Substitutions in a nanobody against a MerR regulator

The target is a DNA-binding transcriptional MerR regulator from Bacteroidota, possibly just one domain of it.

Target sequence: MNISKLRFWEEQFPSLNPKRDRSGDRKYTQEDINHLTEIVDLVENQGYTIEGAKRALEAKKRKKQEHQAIIDRLTEIKKFMQEIREGLDDKTDETLQSA

Starting nanobody, numbered sequentially along the chain: QVQLVESGGGLVQAGDSLRLSCAASGRTFSNHAMGWFRQALGKEREFVAVISAGDGKTYYTDSVKGRFTISRDNAKNTVYLQMNSLKPEDTAVYYCARLLSNDPRLYRNIHAAGYWGQGTQVTVSS

Structure prediction before any mutation:
């Protein structure tokens, strides 16, 4: 893939934003390469238009965010349940001490 | 995978007409804008005409307006370029392309053409 084509993809997909090295040349990380590969696969292999690929990537991001929000909520519930259990253990210990 | 096969090129005289055809194989023909680009010897490939997927609206480079007509037949997965009043300046290899975008702002951009045919030579002698 030549530099002009890379520039085109970066213009169309702002999420593809590789950093530059000291010489001003693009430095694609493995994450950047994976993202570009995902974009090219959607558009060139799966038949999405650029607009359709943007929607597909956005839907994937939203689904990931929803999944993470559920995990965060469950983590919060787990923490609260541990606090309740620890409170019960403290009560149990106090009862045994007074007995 | 998309495969595009151009046909209809040849050697003609100035003022003559030619009709180019492009048969597309593969999925999603009706979802994509289709276009014709051309490359004259020693020059970069340039935009000629594009037809939109949905509304069938057409776009042309200035030098061919009024002379060339792009059309499509979604039932046959085929796009056409009717070229009238041909000039020696129209001499080029003509490429059919399926566009990656349905945004008209990108139709003139050669990088927005994701798949190309092999090309068909059009030569217009004076």
């Amino acid at each position: 893939m030549n530099i002009s084509k890379l520039r085109f993809w970066e213009e169309q997909f702002p999420s593809l934003n590789p950093k530059r090295d000291r010489s001003g040349d693009r430095k694609y990380t493995q994450e950047d390469i994976n993202h570009l590969t995902e974009i090219v696969d959607l558009v060139e292999n799966q038949g999405y238009t650029i607009e359709g690929a943007k929607r597909a990537l956005e839907a994937k991001k939203r689904k990931k965010q929803e999944h993470q929000a559920i995990i965060d909520r469950l983590t919060e519930i787990k923490k609260f349940m541990q606090e309740i259990r620890e409170g019960l253990d403290d009560k149990t210990d106090e009862t045994l001490q007074s007995a | 995978q998309v495969q595009l096969v151009e046909s209809g090129g040849g050697l003609v005289q100035a003022g003559d007409s030619l009709r180019l055809s492009c048969a597309a194989s593969g999925r999603t023909f009706s979802n994509h804008a289709m276009g014709w680009f051309r490359q004259a010897l020693g020059k970069e490939r340039e935009f000629v005409a594009v037809i939109s997927a949905g509304d069938g609206k057409t776009y042309y480079t200035d030098s061919v307006k009024g002379r060339f007509t792009i059309s499509r037949d979604n039932a046959k997965n085929t796009v056409y370029l009717q070229m009238n009043s041909l000039k020696p300046e129209d001499t080029a290899v003509y490429y059919c392309a399926r566009l990656l975008s349905n945004d008209p702002r990108l139709y003139r951009n050669i990088h927005a053409a994701g798949y190309w045919g092999q090309g068909t030579q059009v030569t217009v002698s004076s």

All structures and binding outcomes here are computed predictions, and none comes from an experiment.

1. What does N109D do to the nanobody's CDR3 loop, where Asn109 rests against the target's Phe8? The substitution is predicted to be neutral, and the starting design stays. Aspartate only grazes Phe8, which suggests that little depends on this contact.

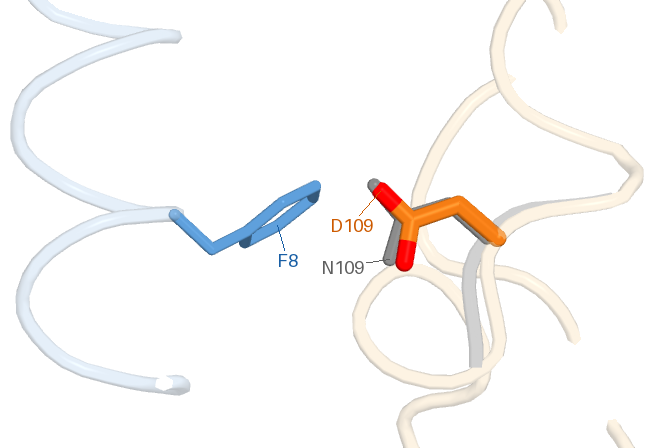
N109D beside the target's Phe8, with the old side chain in gray, the new one in orange and target residues in blue. Throughout, dashed lines are the polar contacts of just the one model drawn; the discussion ignores those that don't recur across predictions.

2. Ser101, also in CDR3, hydrogen-bonds to the target's Glu51, so what follows from S101G? The result is a large predicted loss, and the nanobody can no longer be placed reliably on the target. Glycine has no hydroxyl to offer the carboxylate and makes the backbone more flexible, and either change could unsettle the loop.

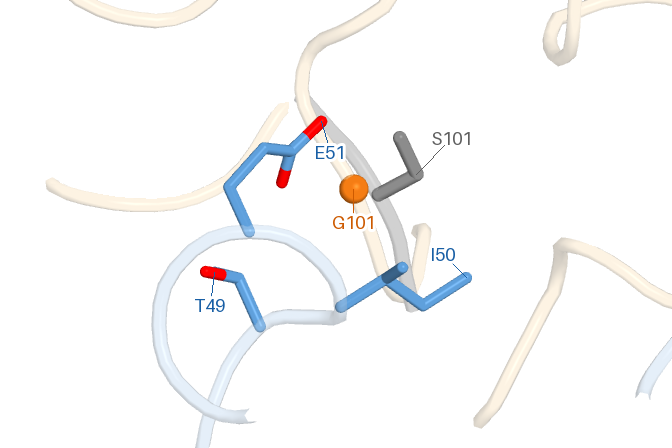
S101G with the target's Thr49, Ile50 and Glu51.

3. How does R27V fare in CDR1, where Arg27 just brushes the target's Gln46? The modelled interface is about as good as before, and the substitution is not kept. Valine makes no lasting contact, so the arginine's long, charged side chain was probably contributing little.

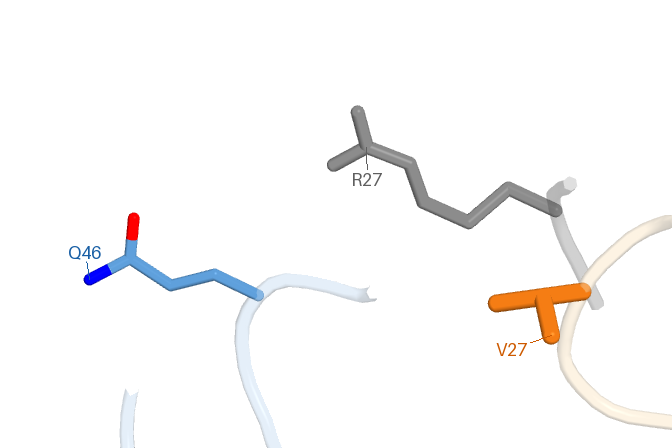
R27V near the target's Gln46.

4. What about H32Y, at a CDR1 histidine that hydrogen-bonds to the backbone of the target's Gly47 and lies against Thr49? This variant is a better predicted binder and becomes the best design so far. Tyrosine keeps both interactions, so the contacts alone do not explain the gain. Its larger ring may simply fit this target loop more snugly.

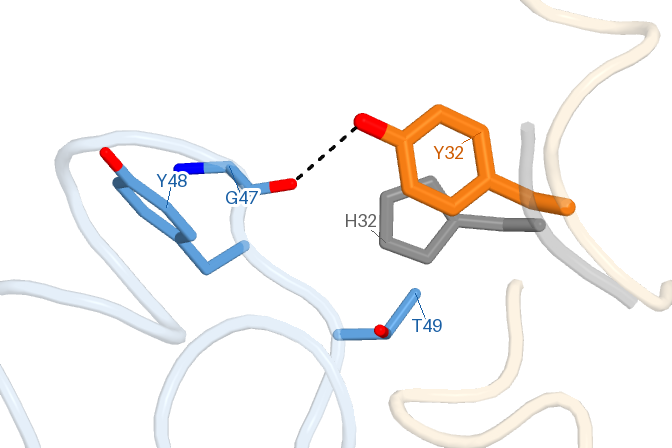
H32Y with the target's Gly47, Tyr48 and Thr49.

5. With Tyr32 in place, what does N109D do to the asparagine lying against the target's Phe8? Predicted binding is essentially unchanged, and Asn109 stays. Aspartate rests on the ring much as asparagine does, probably because the two are nearly the same shape.

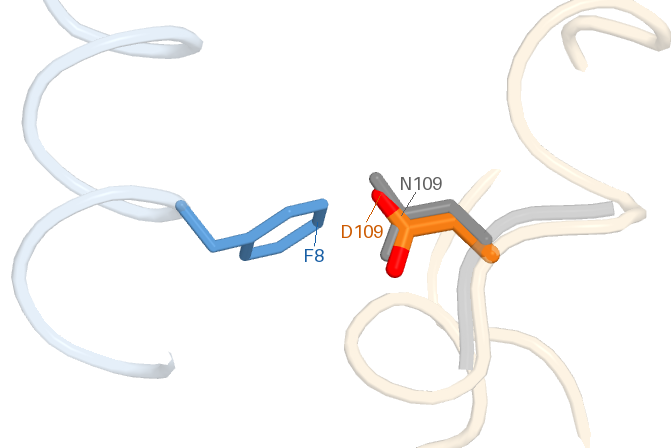
N109D next to the target's Phe8.

6. What happens when L100Y and L106N are made together in CDR3? Leu100 nestles against the target's Val43 and Ile50 and shares a backbone hydrogen bond with Ile50, while Leu106 touches Gln12. The modelled interface deteriorates, and the pair is dropped. Tyr100 keeps the old contacts, reaches Trp9 and hydrogen-bonds to Glu44, and Asn106 meets Phe8 and hydrogen-bonds to Gln12. However, the nanobody's His111 loses its backbone hydrogen bond to the target's Lys5. Added contacts may not repay the cost of burying polar groups, though neither substitution can be singled out.

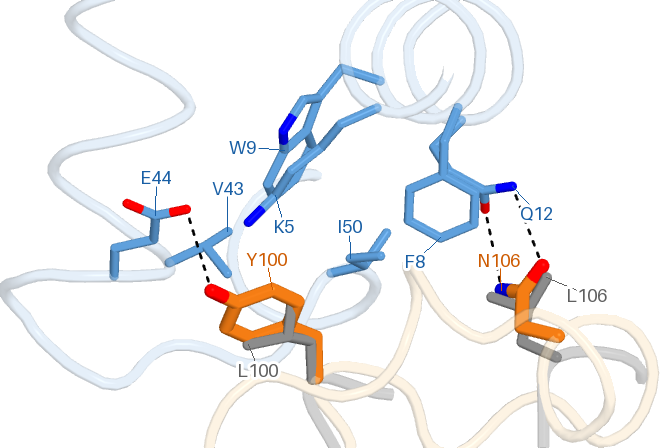
L100Y and L106N among target residues including Phe8, Trp9, Gln12, Val43, Glu44 and Ile50.

7. What comes of T28N in CDR1 with L99M in CDR3, when neither old residue is in regular contact with the target? The pair is predicted to be beneficial, and both enter the best design so far. The new residues make no lasting contact either. Elsewhere, the nanobody's Arg98 and Tyr115 gain hydrogen bonds to the backbone of the target's Gly47, while Tyr32 loses its bond there and His111 loses its bond to Lys5. The effect is presumably indirect, through the way the loops sit.

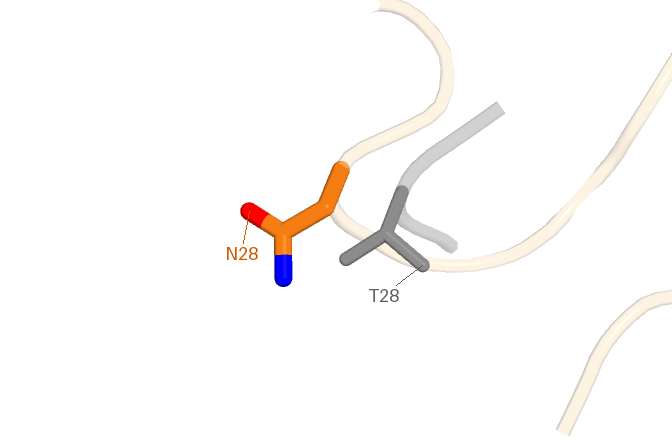
T28N, with no target residue near enough to be drawn.

8. How do L100E and Y115I fare as a pair? Leu100 sits against the target's Val43 and Ile50, and Tyr115, at the end of CDR3, lies along Glu44 and Gly47, hydrogen-bonding to their backbone and that of Val43. The variant is a far poorer predicted binder, with no dependable binding position. A carboxylate is probably unwelcome in a hydrophobic patch, and isoleucine has no hydrogen-bonding side chain, so either could be responsible.

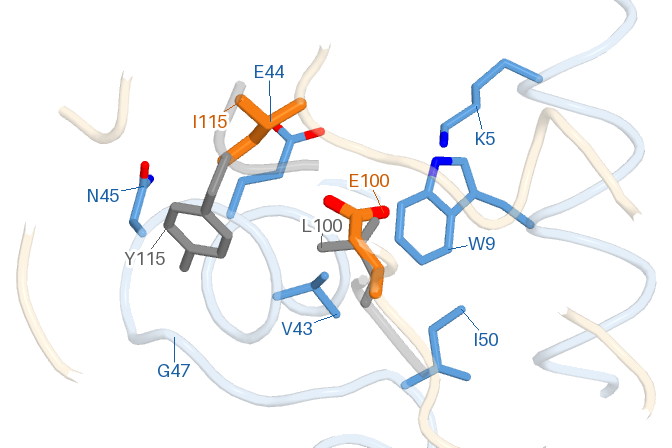
L100E and Y115I with target residues including Trp9, Val43, Glu44, Gly47 and Ile50.

9. Tyr32 leans on the target's Thr49, and Arg105 in CDR3 has no regular partner, so what do Y32H and R105K do? They bring a predicted loss and are set aside. His32 only skims Gly47 and Thr49, Lys105 makes no lasting contact, and the nanobody's Arg98 loses its hydrogen bond to Gly47. Round 4 makes the return to histidine the likelier cause, although the lysine is not tested alone.

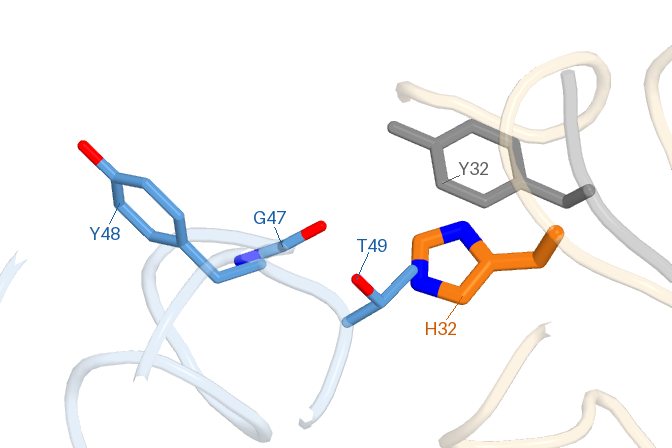
Y32H beside the target's Gly47, Tyr48 and Thr49.

10. What does N109D do now that Asn28 and Met99 are present, with Asn109 still against the target's Phe8? It is again predicted to be neutral and is not adopted. Aspartate keeps the contact, and the nanobody's His111 regains its backbone hydrogen bond to the target's Lys5. That bond by itself does not seem to decide the outcome.

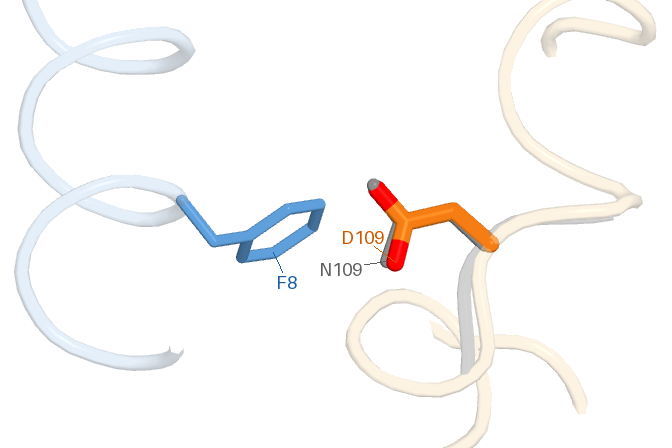
N109D and the target's Phe8.

11. Ala112 in CDR3 also touches the target's Phe8, so how does A112I turn out? The modelled interface deteriorates sharply, and alanine stays. Isoleucine still meets Phe8, but the nanobody's Tyr115 loses its hydrogen bond to the Val43 backbone and its close contact with Glu44. The branched side chain probably needs more room than there is and shifts the end of the loop.

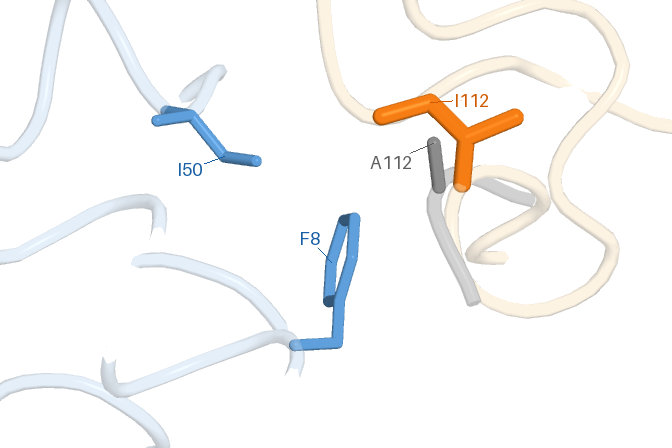
A112I with the target's Phe8 and Ile50.

12. What is the effect of N28T together with K57R in CDR2, where neither old residue holds on to the target? There is no clear predicted gain or loss, and the best design so far stands. Neither new residue makes lasting contact, though the nanobody's Tyr32 recovers its hydrogen bond to the target's Gly47. Since threonine can return at no apparent cost, Met99 may be the useful half of round 7, provided Arg57 is not masking a loss.

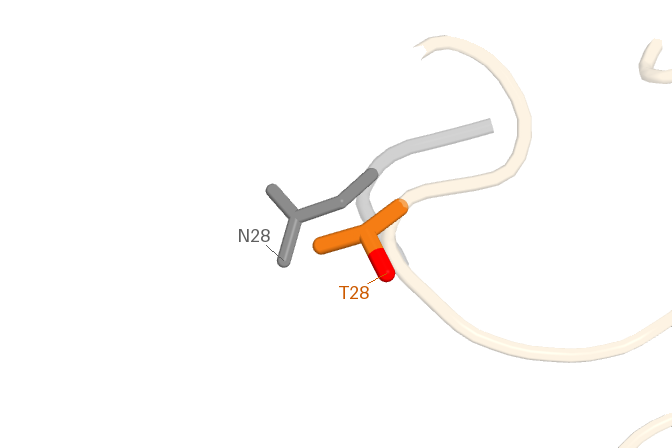
N28T, with no target residue close enough to appear.

13. What if N109D is joined by H111D? Asn109 touches the target's Phe8, while His111, also in CDR3, lies against Ser4, Lys5 and Phe8 and hydrogen-bonds to Ser4. The combination is predicted to be deleterious. Asp111 keeps the Ser4 bond and adds a backbone bond to Lys5 but fits less closely against Ser4, and Asp109 only brushes Phe8. The target's Gly47 loses hydrogen bonds from the nanobody's Arg98 and Tyr115 and gains one from Tyr32. Because N109D alone is neutral, H111D is the likelier cause, perhaps because aspartate covers this helix less well than a ring.

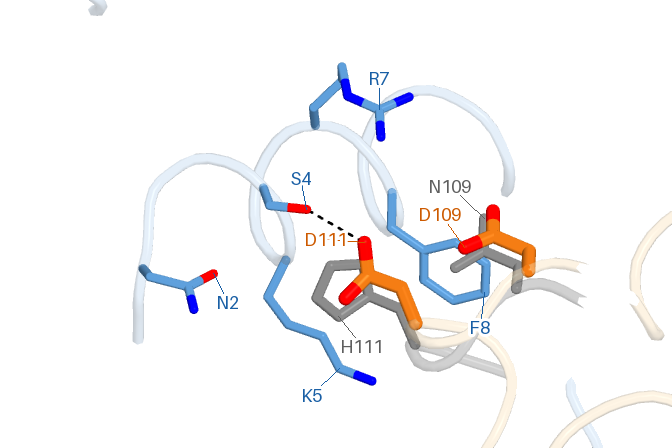
H111D and N109D with target residues including Ser4, Lys5 and Phe8.

14. How does the nanobody respond to L100I and A112F, with Leu100 against the target's Val43 and Ile50 and Ala112 against Phe8? The predicted loss is large, and no trustworthy arrangement of the complex emerges. Crowding by phenylalanine would agree with round 11, but isoleucine's branch near the backbone might also disturb position 100.

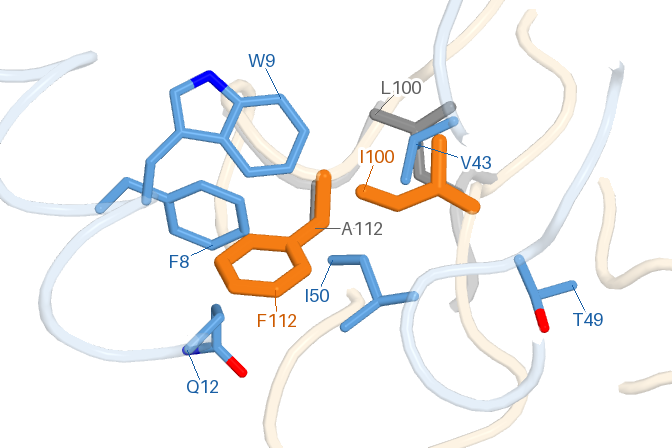
L100I and A112F overlaid on the earlier design's pose, with target residues including Phe8, Trp9, Val43 and Ile50.

15. What does L106R do alone, at the leucine that touches the target's Gln12? It makes a much poorer predicted binder. Arginine keeps that contact and adds a hydrogen bond to Gln12, but the nanobody's Arg98 and Tyr115 lose their bonds to the target's Gly47, while Tyr32 regains its own. A long, charged side chain here may nudge the whole loop out of position.

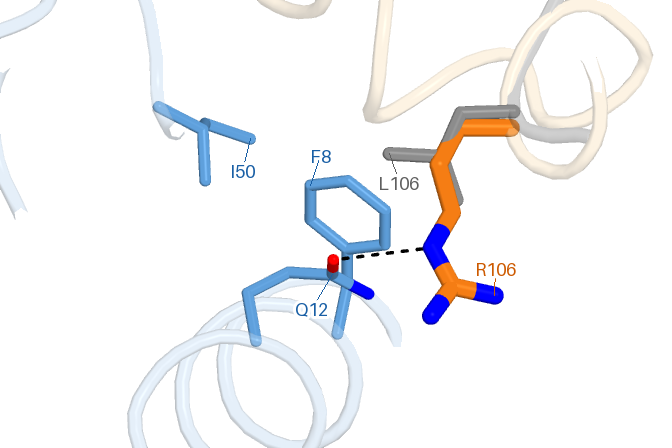
L106R with the target's Phe8, Gln12 and Ile50.

16. And what does L106W make of the same leucine beside the target's Gln12? This substitution is predicted to be deleterious, though less so than arginine, and Leu106 stays. Tryptophan spreads over the target's Phe8, Glu11 and Gln12, and the nanobody's Leu100 now reaches Trp9. These added contacts do not explain the loss, but leucine's moderate size may suit the loop better.

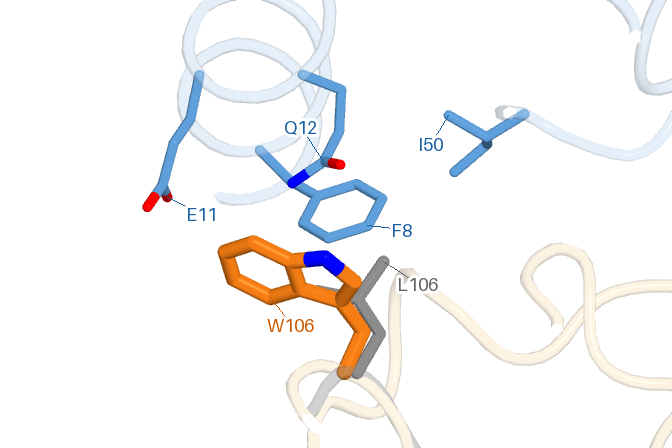
L106W with the target's Phe8, Glu11, Gln12 and Ile50.

17. What follows from Y115N, given that Tyr115 lies along the target's Glu44 and Gly47 and hydrogen-bonds to their backbone and that of Val43? The modelled interface improves, and this becomes the best design so far. Asn115 keeps only the bond to the Glu44 backbone. The nanobody's Tyr32 now rests on Gly47 and hydrogen-bonds to it, Arg98 trades its bond to Gly47 for one to the Val43 backbone, and Leu106 loses its close contact with Gln12. The smaller polar residue plausibly gives its neighbours room to settle.

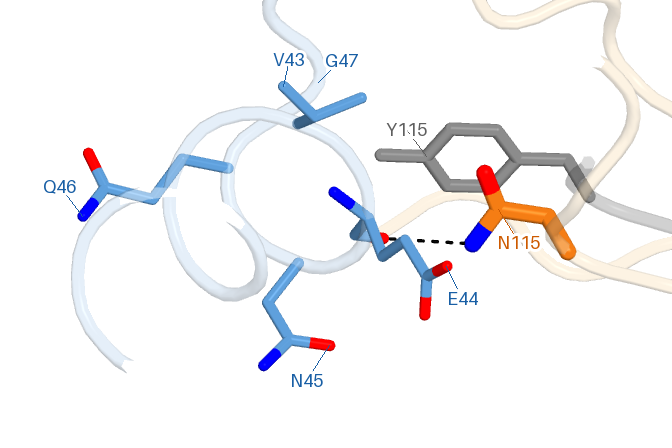
Y115N beside the target's stretch from Val43 to Gly47.

18. What do L100K and S101G do, where Leu100 sits among the target's Trp9, Val43 and Ile50 and Ser101 hydrogen-bonds to Glu51? The pair is predicted to be strongly deleterious, leaving the nanobody without a reliable placement. S101G alone did as much in round 2, so the lysine cannot be judged separately, although burying its charge is likely to be costly.

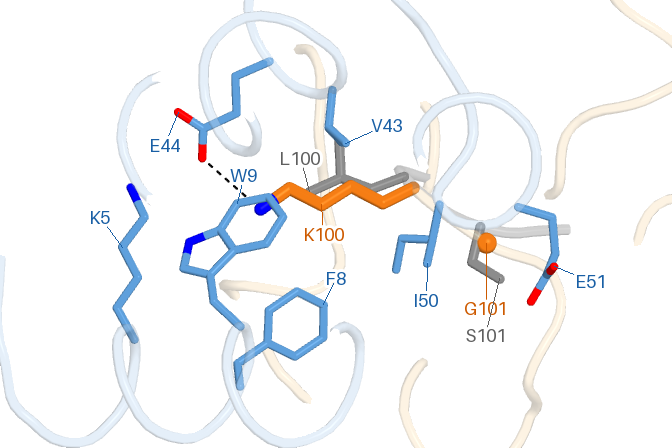
L100K and S101G with target residues including Trp9, Val43, Ile50 and Glu51.

19. How do D103E and A112T fare in CDR3, where Asp103 only grazes the target's Glu51 and Ala112 touches Phe8? The variant is a poorer predicted binder and is not kept. Glu103 presses its negative charge close to Glu51, and Thr112 hardly reaches Phe8. The nanobody's Tyr32 also loses contact with Thr49, Leu100 loses Trp9, and Arg98 loses a hydrogen bond to the Tyr48 backbone. Charge repulsion and a poor fit at position 112 could each contribute.

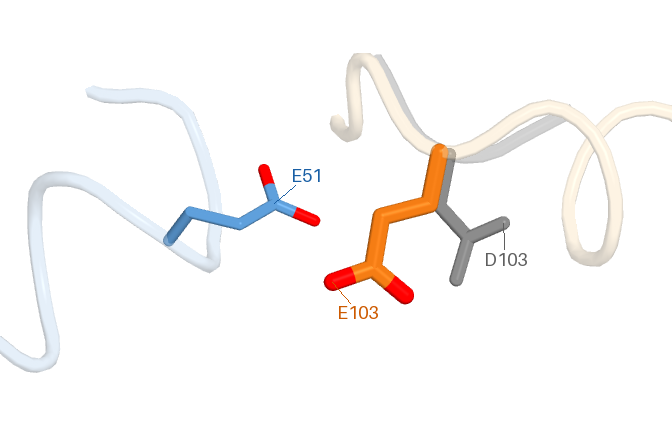
D103E next to the target's Glu51.

The best design overall comes from round 17 and carries T28N, H32Y, L99M and Y115N. It is a far better predicted binder than the starting nanobody, and its interface is modelled with confidence.

Final sequence: QVQLVESGGGLVQAGDSLRLSCAASGRNFSNYAMGWFRQALGKEREFVAVISAGDGKTYYTDSVKGRFTISRDNAKNTVYLQMNSLKPEDTAVYYCARMLSNDPRLYRNIHAAGNWGQGTQVTVSS

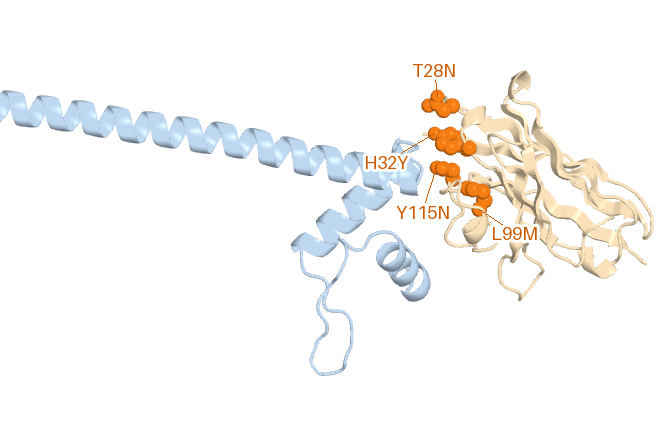
The whole final complex, with the target in pale blue, the nanobody in pale orange and the side chains that differ from the start as orange spheres.

What, then, does this target want from a binder? At the centre, the predictions favor Leu100 against the target's hydrophobic Trp9, Val43 and Ile50, with a backbone hydrogen bond to Ile50, and Ser101 offering a hydroxyl to Glu51. Every variant replacing Leu100 fares worse, though each also carries another substitution. Around the target's Phe8, they favor a small Ala112 and the ring of His111, which also reaches Ser4 and Lys5. Position 109 takes asparagine or aspartate, and leucine is the best residue tried at 106.

Along the target's stretch from Val43 to Thr49, the predictions favor an aromatic Tyr32 and a compact, polar Asn115, which join Arg98 in hydrogen-bonding to the target's backbone. The nanobody's Gln1 adds a bond to the target's Asn45, and Met99 may help indirectly.

The predictions argue against glycine at 101, bulk at 112, and arginine or tryptophan at 106. Less firmly, they argue against charge at 100, aspartate at 111 and a longer acidic side chain near the target's Glu51. Extra contacts alone do not make a better predicted binder here, so each substitution is best judged together with its effect on its neighbours.